The binder covered a helical stretch of its target and the neighbouring strands, a surface mixing polar side chains with a hydrophobic cluster. The target was the stress responsive A/B barrel domain from Cyclobacteriaceae, and the binder a helical miniprotein of 63 residues.

Target sequence: MPNRRKFMAVLTTLGLGAFISNQIHAKTNANMIVHQVFFWLNDPDSDLKTVMDGCRKIAQTKSVKDFKIGVPAGTSRREVVDHSFHISLTVYFDSIADHDLYQSDPVHLQFVADHKDKWSEVKVYDFEV

Starting binder: MSKEVALKLYKNNQEGYEELKKKGLEEKYPEFFEEFEKINSSKLSKEEKAELMRELYNEFFYV

Modelled complex:
């Protein structure tokens, strides 16, 4: 079995970079958490910008590894594709502990306290990658 | 959860509570503040309080 390490082989091996990167990537992804949130706003014309700005603020708190924020894409309409949300917030964490620290971060708590009355629905998908 | 993580959660919980209180949100979320005070004044350890406070925050503020 090849000897694998999280960072060493990716940095030094030219001929084996893709192989070693895949093995290191698989190890580093063992506990990564994706916290994916979709918001439906009561009045998006009035509130889209302020809620998105809030999402940017919480996504940059200290427990967050990475994030993506978006709106529905202009892909083909199909029954299995839900374009009806207004904001998508995807947040990456290195651990469940970092997710829990994010949920309790004062910046996150303030975001929800300020904006909870602006959405009619929120759907959350938490999964491992 | 580890003791280190629980103490970080406890600190976050206390700071978040104080920020909500400074902003005068007790009238908007009276049940949250009442339950937080019950947990905070209990004889539980900080680790146990952190778990209960996390569950309370999730009830009101999870996204």
């Amino acid at each position: 079995m090849p000897n694998r390490r999280k960072f060493m082989a990716v940095l030094t091996t030219l001929g084996l970079g893709a192989f070693i990167s895949n093995q290191i990537h698989a190890k580093t992804n063992a506990n990564m958490i994706v916290h994916q949130v979709f918001f439906w706003l009561n009045d998006p014309d009035s509130d889209l910008k302020t809620v998105m700005d809030g999402c940017r603020k919480i996504a940059q708190t200290k427990s967050v590894k990475d994030f993506k924020i978006g709106v529905p894409a202009g892909t083909s309409r199909r029954e299995v594709v839900d374009h009806s949300f207004h904001i998508s917030l995807t947040v990456y964490f290195d651990s469940i502990a970092d997710h829990d620290l994010y949920q309790s971060d004062p910046v996150h708590l303030q975001f929800v306290a300020d904006h909870k009355d602006k959405w009619s629905e929120v759907k959350v998908y938490d999964f491992e990658v | 959860m580890s003791k280190e993580v629980a103490l970080k959660l406890y600190k976050n919980n206390q700071e978040g509570y104080e920020e909500l209180k400074k902003k005068g949100l007790e009238e908007k979320y009276p049940e949250f503040f009442e339950e937080f005070e019950k947990i905070n004044s209990s004889k539980l350890s900080k680790e146990e309080k952190a778990e209960l406070m996390r569950e309370l925050y999730n009830e009101f503020f999870y996204v």

All structures and outcomes here were predicted by computation, and none was checked in the laboratory. Each variant was made from, and compared with, the parent sequence, meaning the best binder so far.

## Variant 1: F60V+Y62W

The binder's Phe60 backbone hydrogen-bonded to target Lys116, while Tyr62 touched target His35, Gln103 and Val124 and hydrogen-bonded to Asp126. Predicted affinity fell. Val60 kept the backbone bond, but Trp62 traded the tyrosine's contacts for target Val122, and neighbouring Val63 lost two backbone bonds. The larger ring may have displaced the binder's tail.

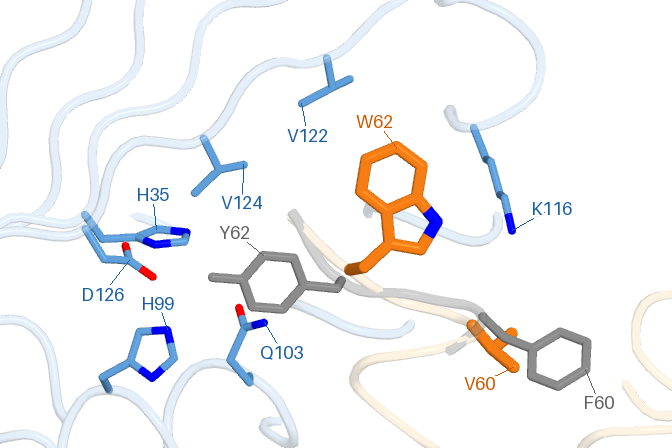
F60V+Y62W near target His35, Lys116, Val122 and Asp126, with old side chains gray, new ones orange and target residues blue. In every panel, a dashed line is a polar contact in that particular model; the text counts only contacts that most of the models share.

## Variant 2: L9M+V63I

Binder Leu9 lay against target Asp100 and Leu101, and Val63 nestled among target Phe39, Phe111, Val112, Trp119 and Val122. The variant ranked lower. Both replacements kept those partners, but the binder shifted and its first helix lost two contacts with target Leu101, suggesting a poorer overall fit.

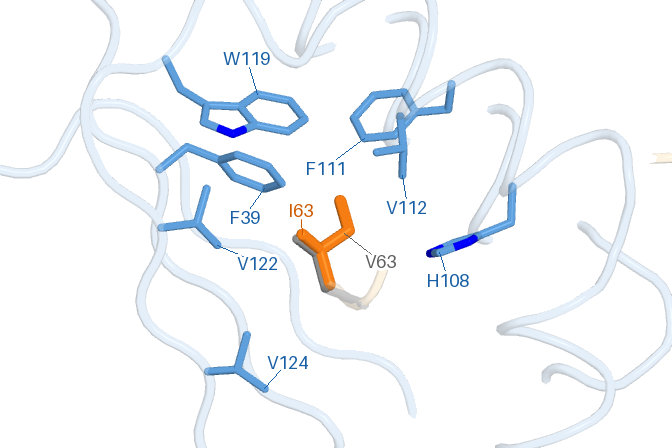
V63I among target Phe39, Phe111 and Trp119, with the old binder overlaid on the new pose.

## Variant 3: R54Q+F61M

Binder Arg54 touched target Asp100, and Phe61 covered target Leu109, Val112 and Ala113. The modelled interface deteriorated sharply. Gln54 added a hydrogen bond to target Ser104, but Met61 reached only target Val112. Losing the broad aromatic ring was a plausible cause, though neither mutation was tried alone.

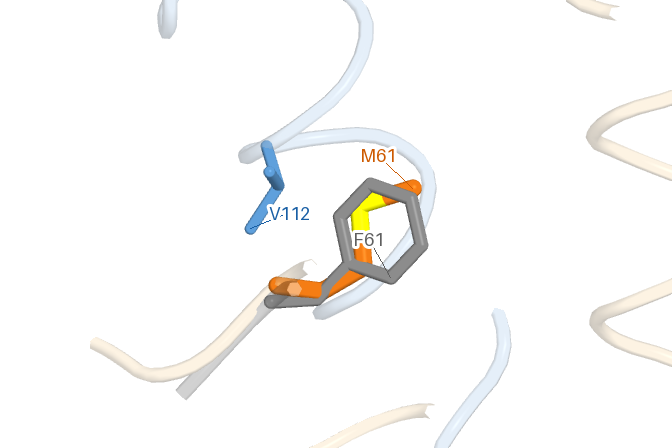
F61M beside target Val112, with the old binder overlaid on the new pose.

## Variant 4: G16F+L20Q

In the binder's first helix, Gly16 grazed target Pro106 and Leu109, and Leu20 grazed target Leu109, Gln110 and Ala113. This was a much poorer predicted binder, with no reliable placement on the target. Phenylalanine may have lacked room, or glutamine may have suited the partly hydrophobic surroundings badly.

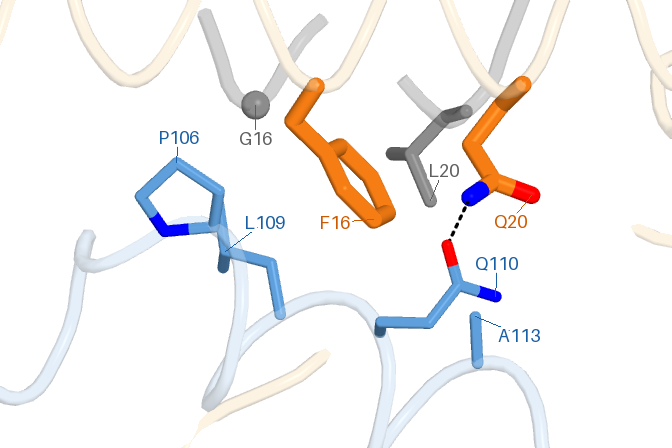
G16F+L20Q near target Pro106, Leu109, Gln110 and Ala113.

## Variant 5: E15D+R54L

Binder Glu15 rested on target Pro106, and Arg54 on target Asp100. The pair was predicted to be tolerated, without displacing the parent sequence. The shorter Asp15 scarcely reached the proline, while Leu54 still met the aspartate, so neither original side chain seemed essential.

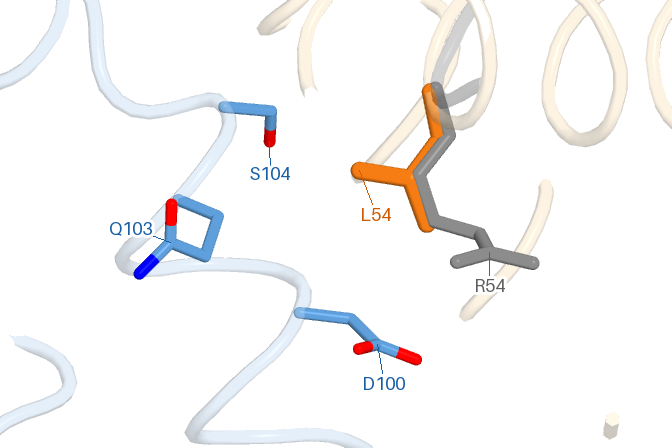
R54L near target Asp100, Gln103 and Ser104.

## Variant 6: E34K

Glu34, in the binder's second helix, had no lasting contact with the target. Predicted affinity stayed about level, and the mutation was set aside. Lys34 found no partner either, which probably explained why reversing the charge mattered little.

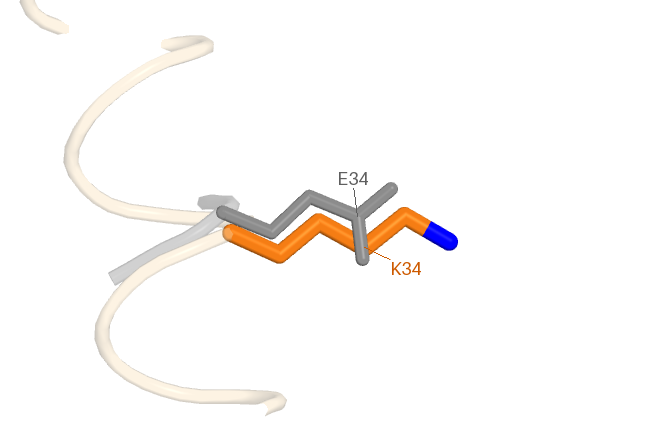
E34K, with no target residue near enough to draw.

## Variant 7: V5A+Y29G

Binder Val5 touched target Ala97, while Tyr29 lay on target Ala113 and hydrogen-bonded to its backbone. The mutations were predicted to be severely damaging, and the complex could not be modelled with confidence. Both removed packing surface, and glycine may also have loosened the binder's loop.

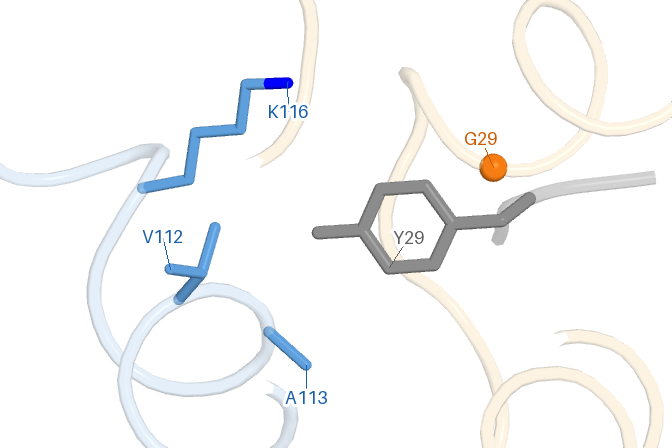
Y29G near target Val112, Ala113 and Lys116.

## Variant 8: N58H

Asn58, in the binder's third helix, only brushed target Gln103. The modelled interface improved, and this variant became the parent sequence. His58 packed against that glutamine, its ring probably filling space that asparagine had left open. Elsewhere, binder Asn13 gained a hydrogen bond to target Ser104, although Lys28 lost its salt bridge to target Asp117.

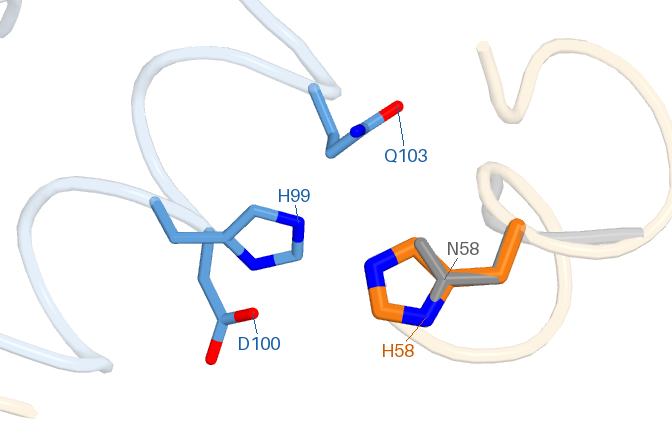
N58H near target His99, Asp100 and Gln103, with the old binder overlaid on the new pose.

## Variant 9: E35Q+Y57F

Binder Glu35 had no regular target partner, whereas Tyr57 leaned on target Ser104 and Leu109. The variant ranked about the same and was not adopted. Gln35 remained uninvolved and Phe57 kept both contacts, suggesting that the tyrosine hydroxyl was dispensable.

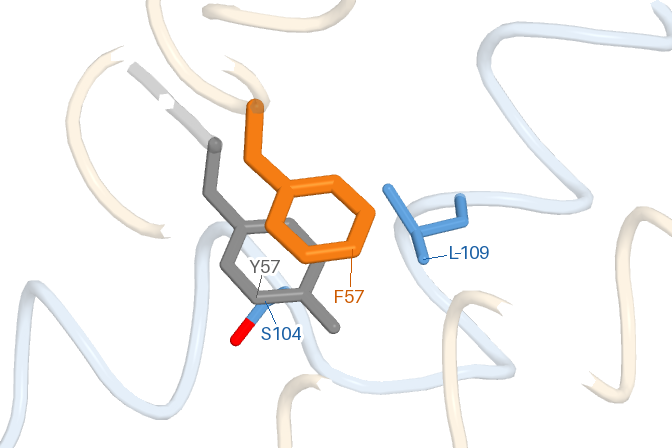
Y57F beside target Ser104 and Leu109.

## Variant 10: Y62L+V63W

Binder Tyr62 now hydrogen-bonded to target His99 and Asp126. Val63 occupied the hydrophobic cluster, its backbone bonded to target His35, Gln103 and His108. Predicted affinity fell steeply, and no dependable binding arrangement emerged. Tryptophan was probably too large for the cluster, and leucine could not supply the tyrosine's hydrogen bonds.

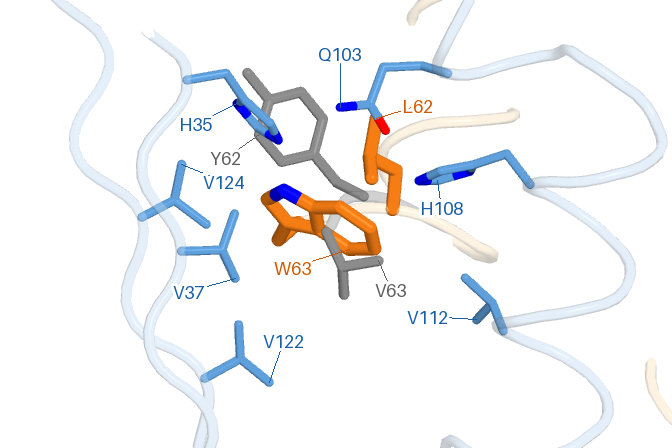
Y62L+V63W near target His35, Gln103 and Val122, with the variant overlaid on the earlier pose.

## Variant 11: E15D+F61L

Binder Glu15 now only skimmed target Pro106, and Phe61 pressed on target Leu109 and Val112. The variant ranked far lower. Both replacements kept the same partners, so the contacts did not explain the drop. Because E15D had been tolerated in variant 5, losing the aromatic ring was the likelier cause.

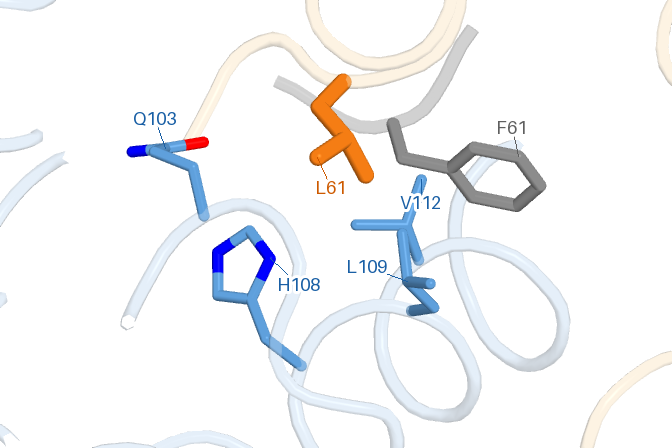
F61L near target Leu109 and Val112, with the old binder overlaid on the new pose.

## Variant 12: V63I

Binder Val63 sat against target Phe39, Phe111, Trp119 and Val122. Isoleucine alone made a poorer predicted binder. It preserved the backbone bonds but exchanged target Phe111 for Val112. In agreement with variant 2, the site seemed to disfavor even one extra carbon.

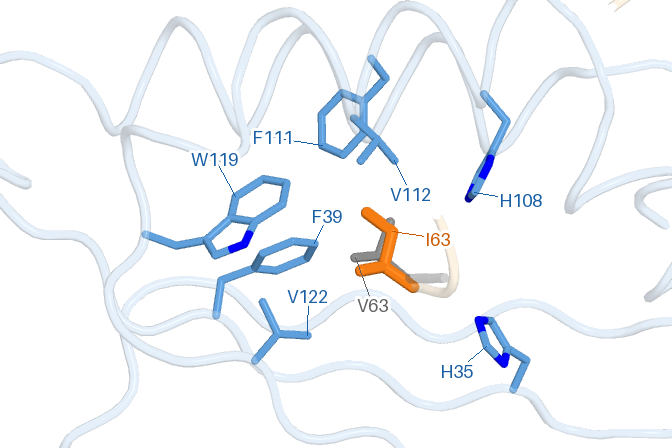
V63I among target Phe39, Phe111, Val112 and Trp119.

## Variant 13: G16S

Binder Gly16 made only glancing contact with target Ser104, Pro106 and Leu109. Predicted affinity rose, and G16S joined the parent sequence. Ser16 hydrogen-bonded to the backbone of target Ser104 and packed against Pro106. A small polar side chain apparently suited this gap well enough to outweigh two hydrogen bonds lost elsewhere.

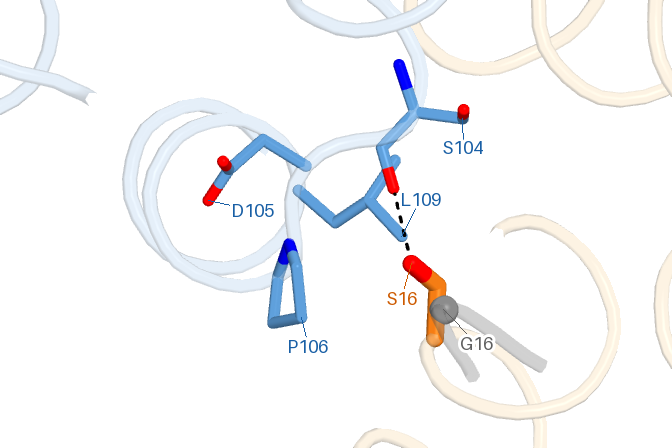
G16S near target Ser104, Pro106 and Leu109.

## Variant 14: L25F+Y29A

Leu25 and Tyr29, in a binder loop, both rested on target Ala113. The modelled interface deteriorated greatly. Phe25 additionally reached target Gln110, but Ala29 lost steady contact, and binder Lys28 lost its bond to the target Ala113 backbone. As in variant 7, removing the ring at position 29 may have done the harm, though a second mutation clouded both cases.

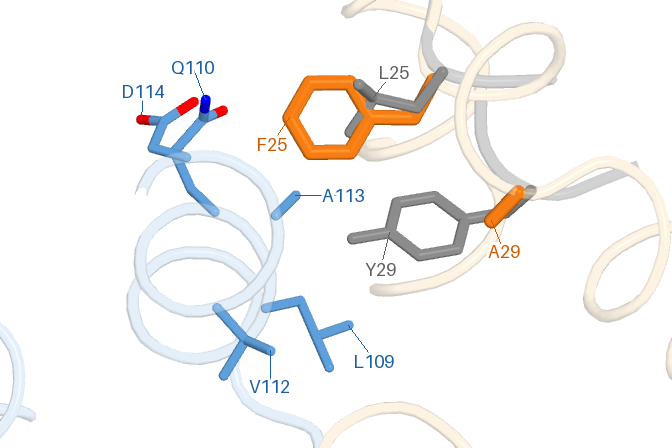
L25F+Y29A near target Gln110, Val112 and Ala113.

## Variant 15: N12Q+E34K

Binder Asn12 touched target Leu101 and hydrogen-bonded to Ser104, while Glu34 remained outside the interface. The pair was predicted to be advantageous and was carried forward. Gln12 kept those contacts and added hydrogen bonds to target Lys62 and the Leu101 backbone. Its longer reach probably explained the gain, since Lys34 had no steady partner and E34K alone had been neutral.

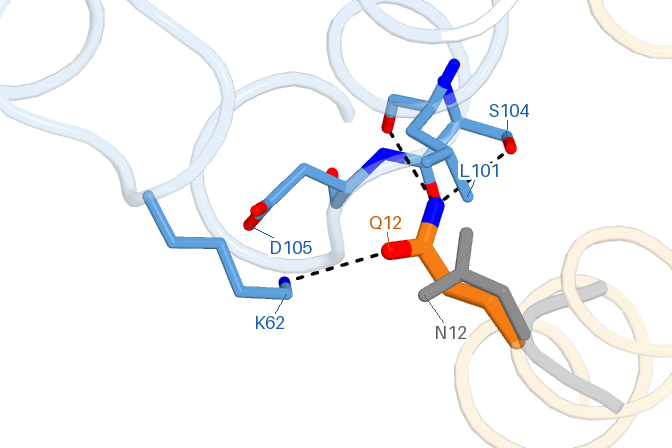
N12Q near target Lys62, Leu101 and Ser104.

## Variant 16: E19D+Y29F

Binder Glu19 lay against target Pro106, and Tyr29 against target Ala113. This variant ranked higher, and both mutations were kept. Asp19 hardly reached the proline, Phe29 stayed on the alanine, and binder Lys23 regained contact with target Gln110. The tyrosine had already lost its hydrogen bond, so a less polar ring may have fitted better, but the contacts gave no clear explanation and neither mutation was isolated.

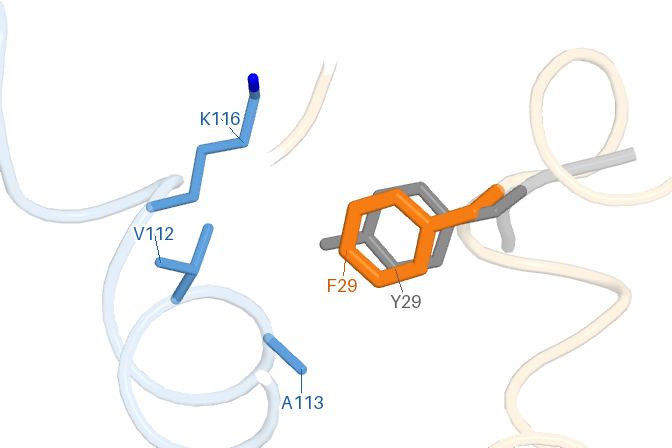
Y29F near target Val112, Ala113 and Lys116.

## What the predictions favored

The best design overall was variant 16, carrying N12Q+G16S+E19D+Y29F+E34K+N58H. It was a far better predicted binder than the start, with a confidently modelled interface.

Final binder: MSKEVALKLYKQNQESYEDLKKKGLEEKFPEFFKEFEKINSSKLSKEEKAELMRELYHEFFYV

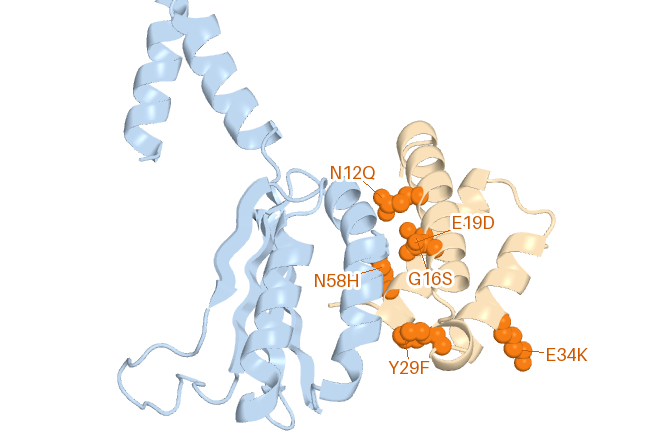
The final complex, with the target pale blue, the binder pale orange and side chains that differ from the start as orange spheres.

At the binder's C-terminal end, the predictions favored Val63 in the target's hydrophobic cluster, Tyr62 bonding to target His99 and Asp126, and aromatic Phe61 over target Leu109 and Val112. Nearby, histidine was preferred to asparagine at position 58, against target Gln103.

Along the binder's first helix, they favored polar side chains of suitable length, glutamine at 12 and serine at 16, bonding around target Ser104. In the following loop they favored an aromatic ring at 29, against target Ala113. Binder positions 15, 34, 35, 54 and 57 appeared more forgiving.

The changes to avoid were enlarging binder Val63, replacing Phe61 or Tyr62, shrinking residue 29, and pairing a bulky residue at 16 with a polar one at 20. Only the first warning rested on an isolated mutation; the others were inferred from pairs.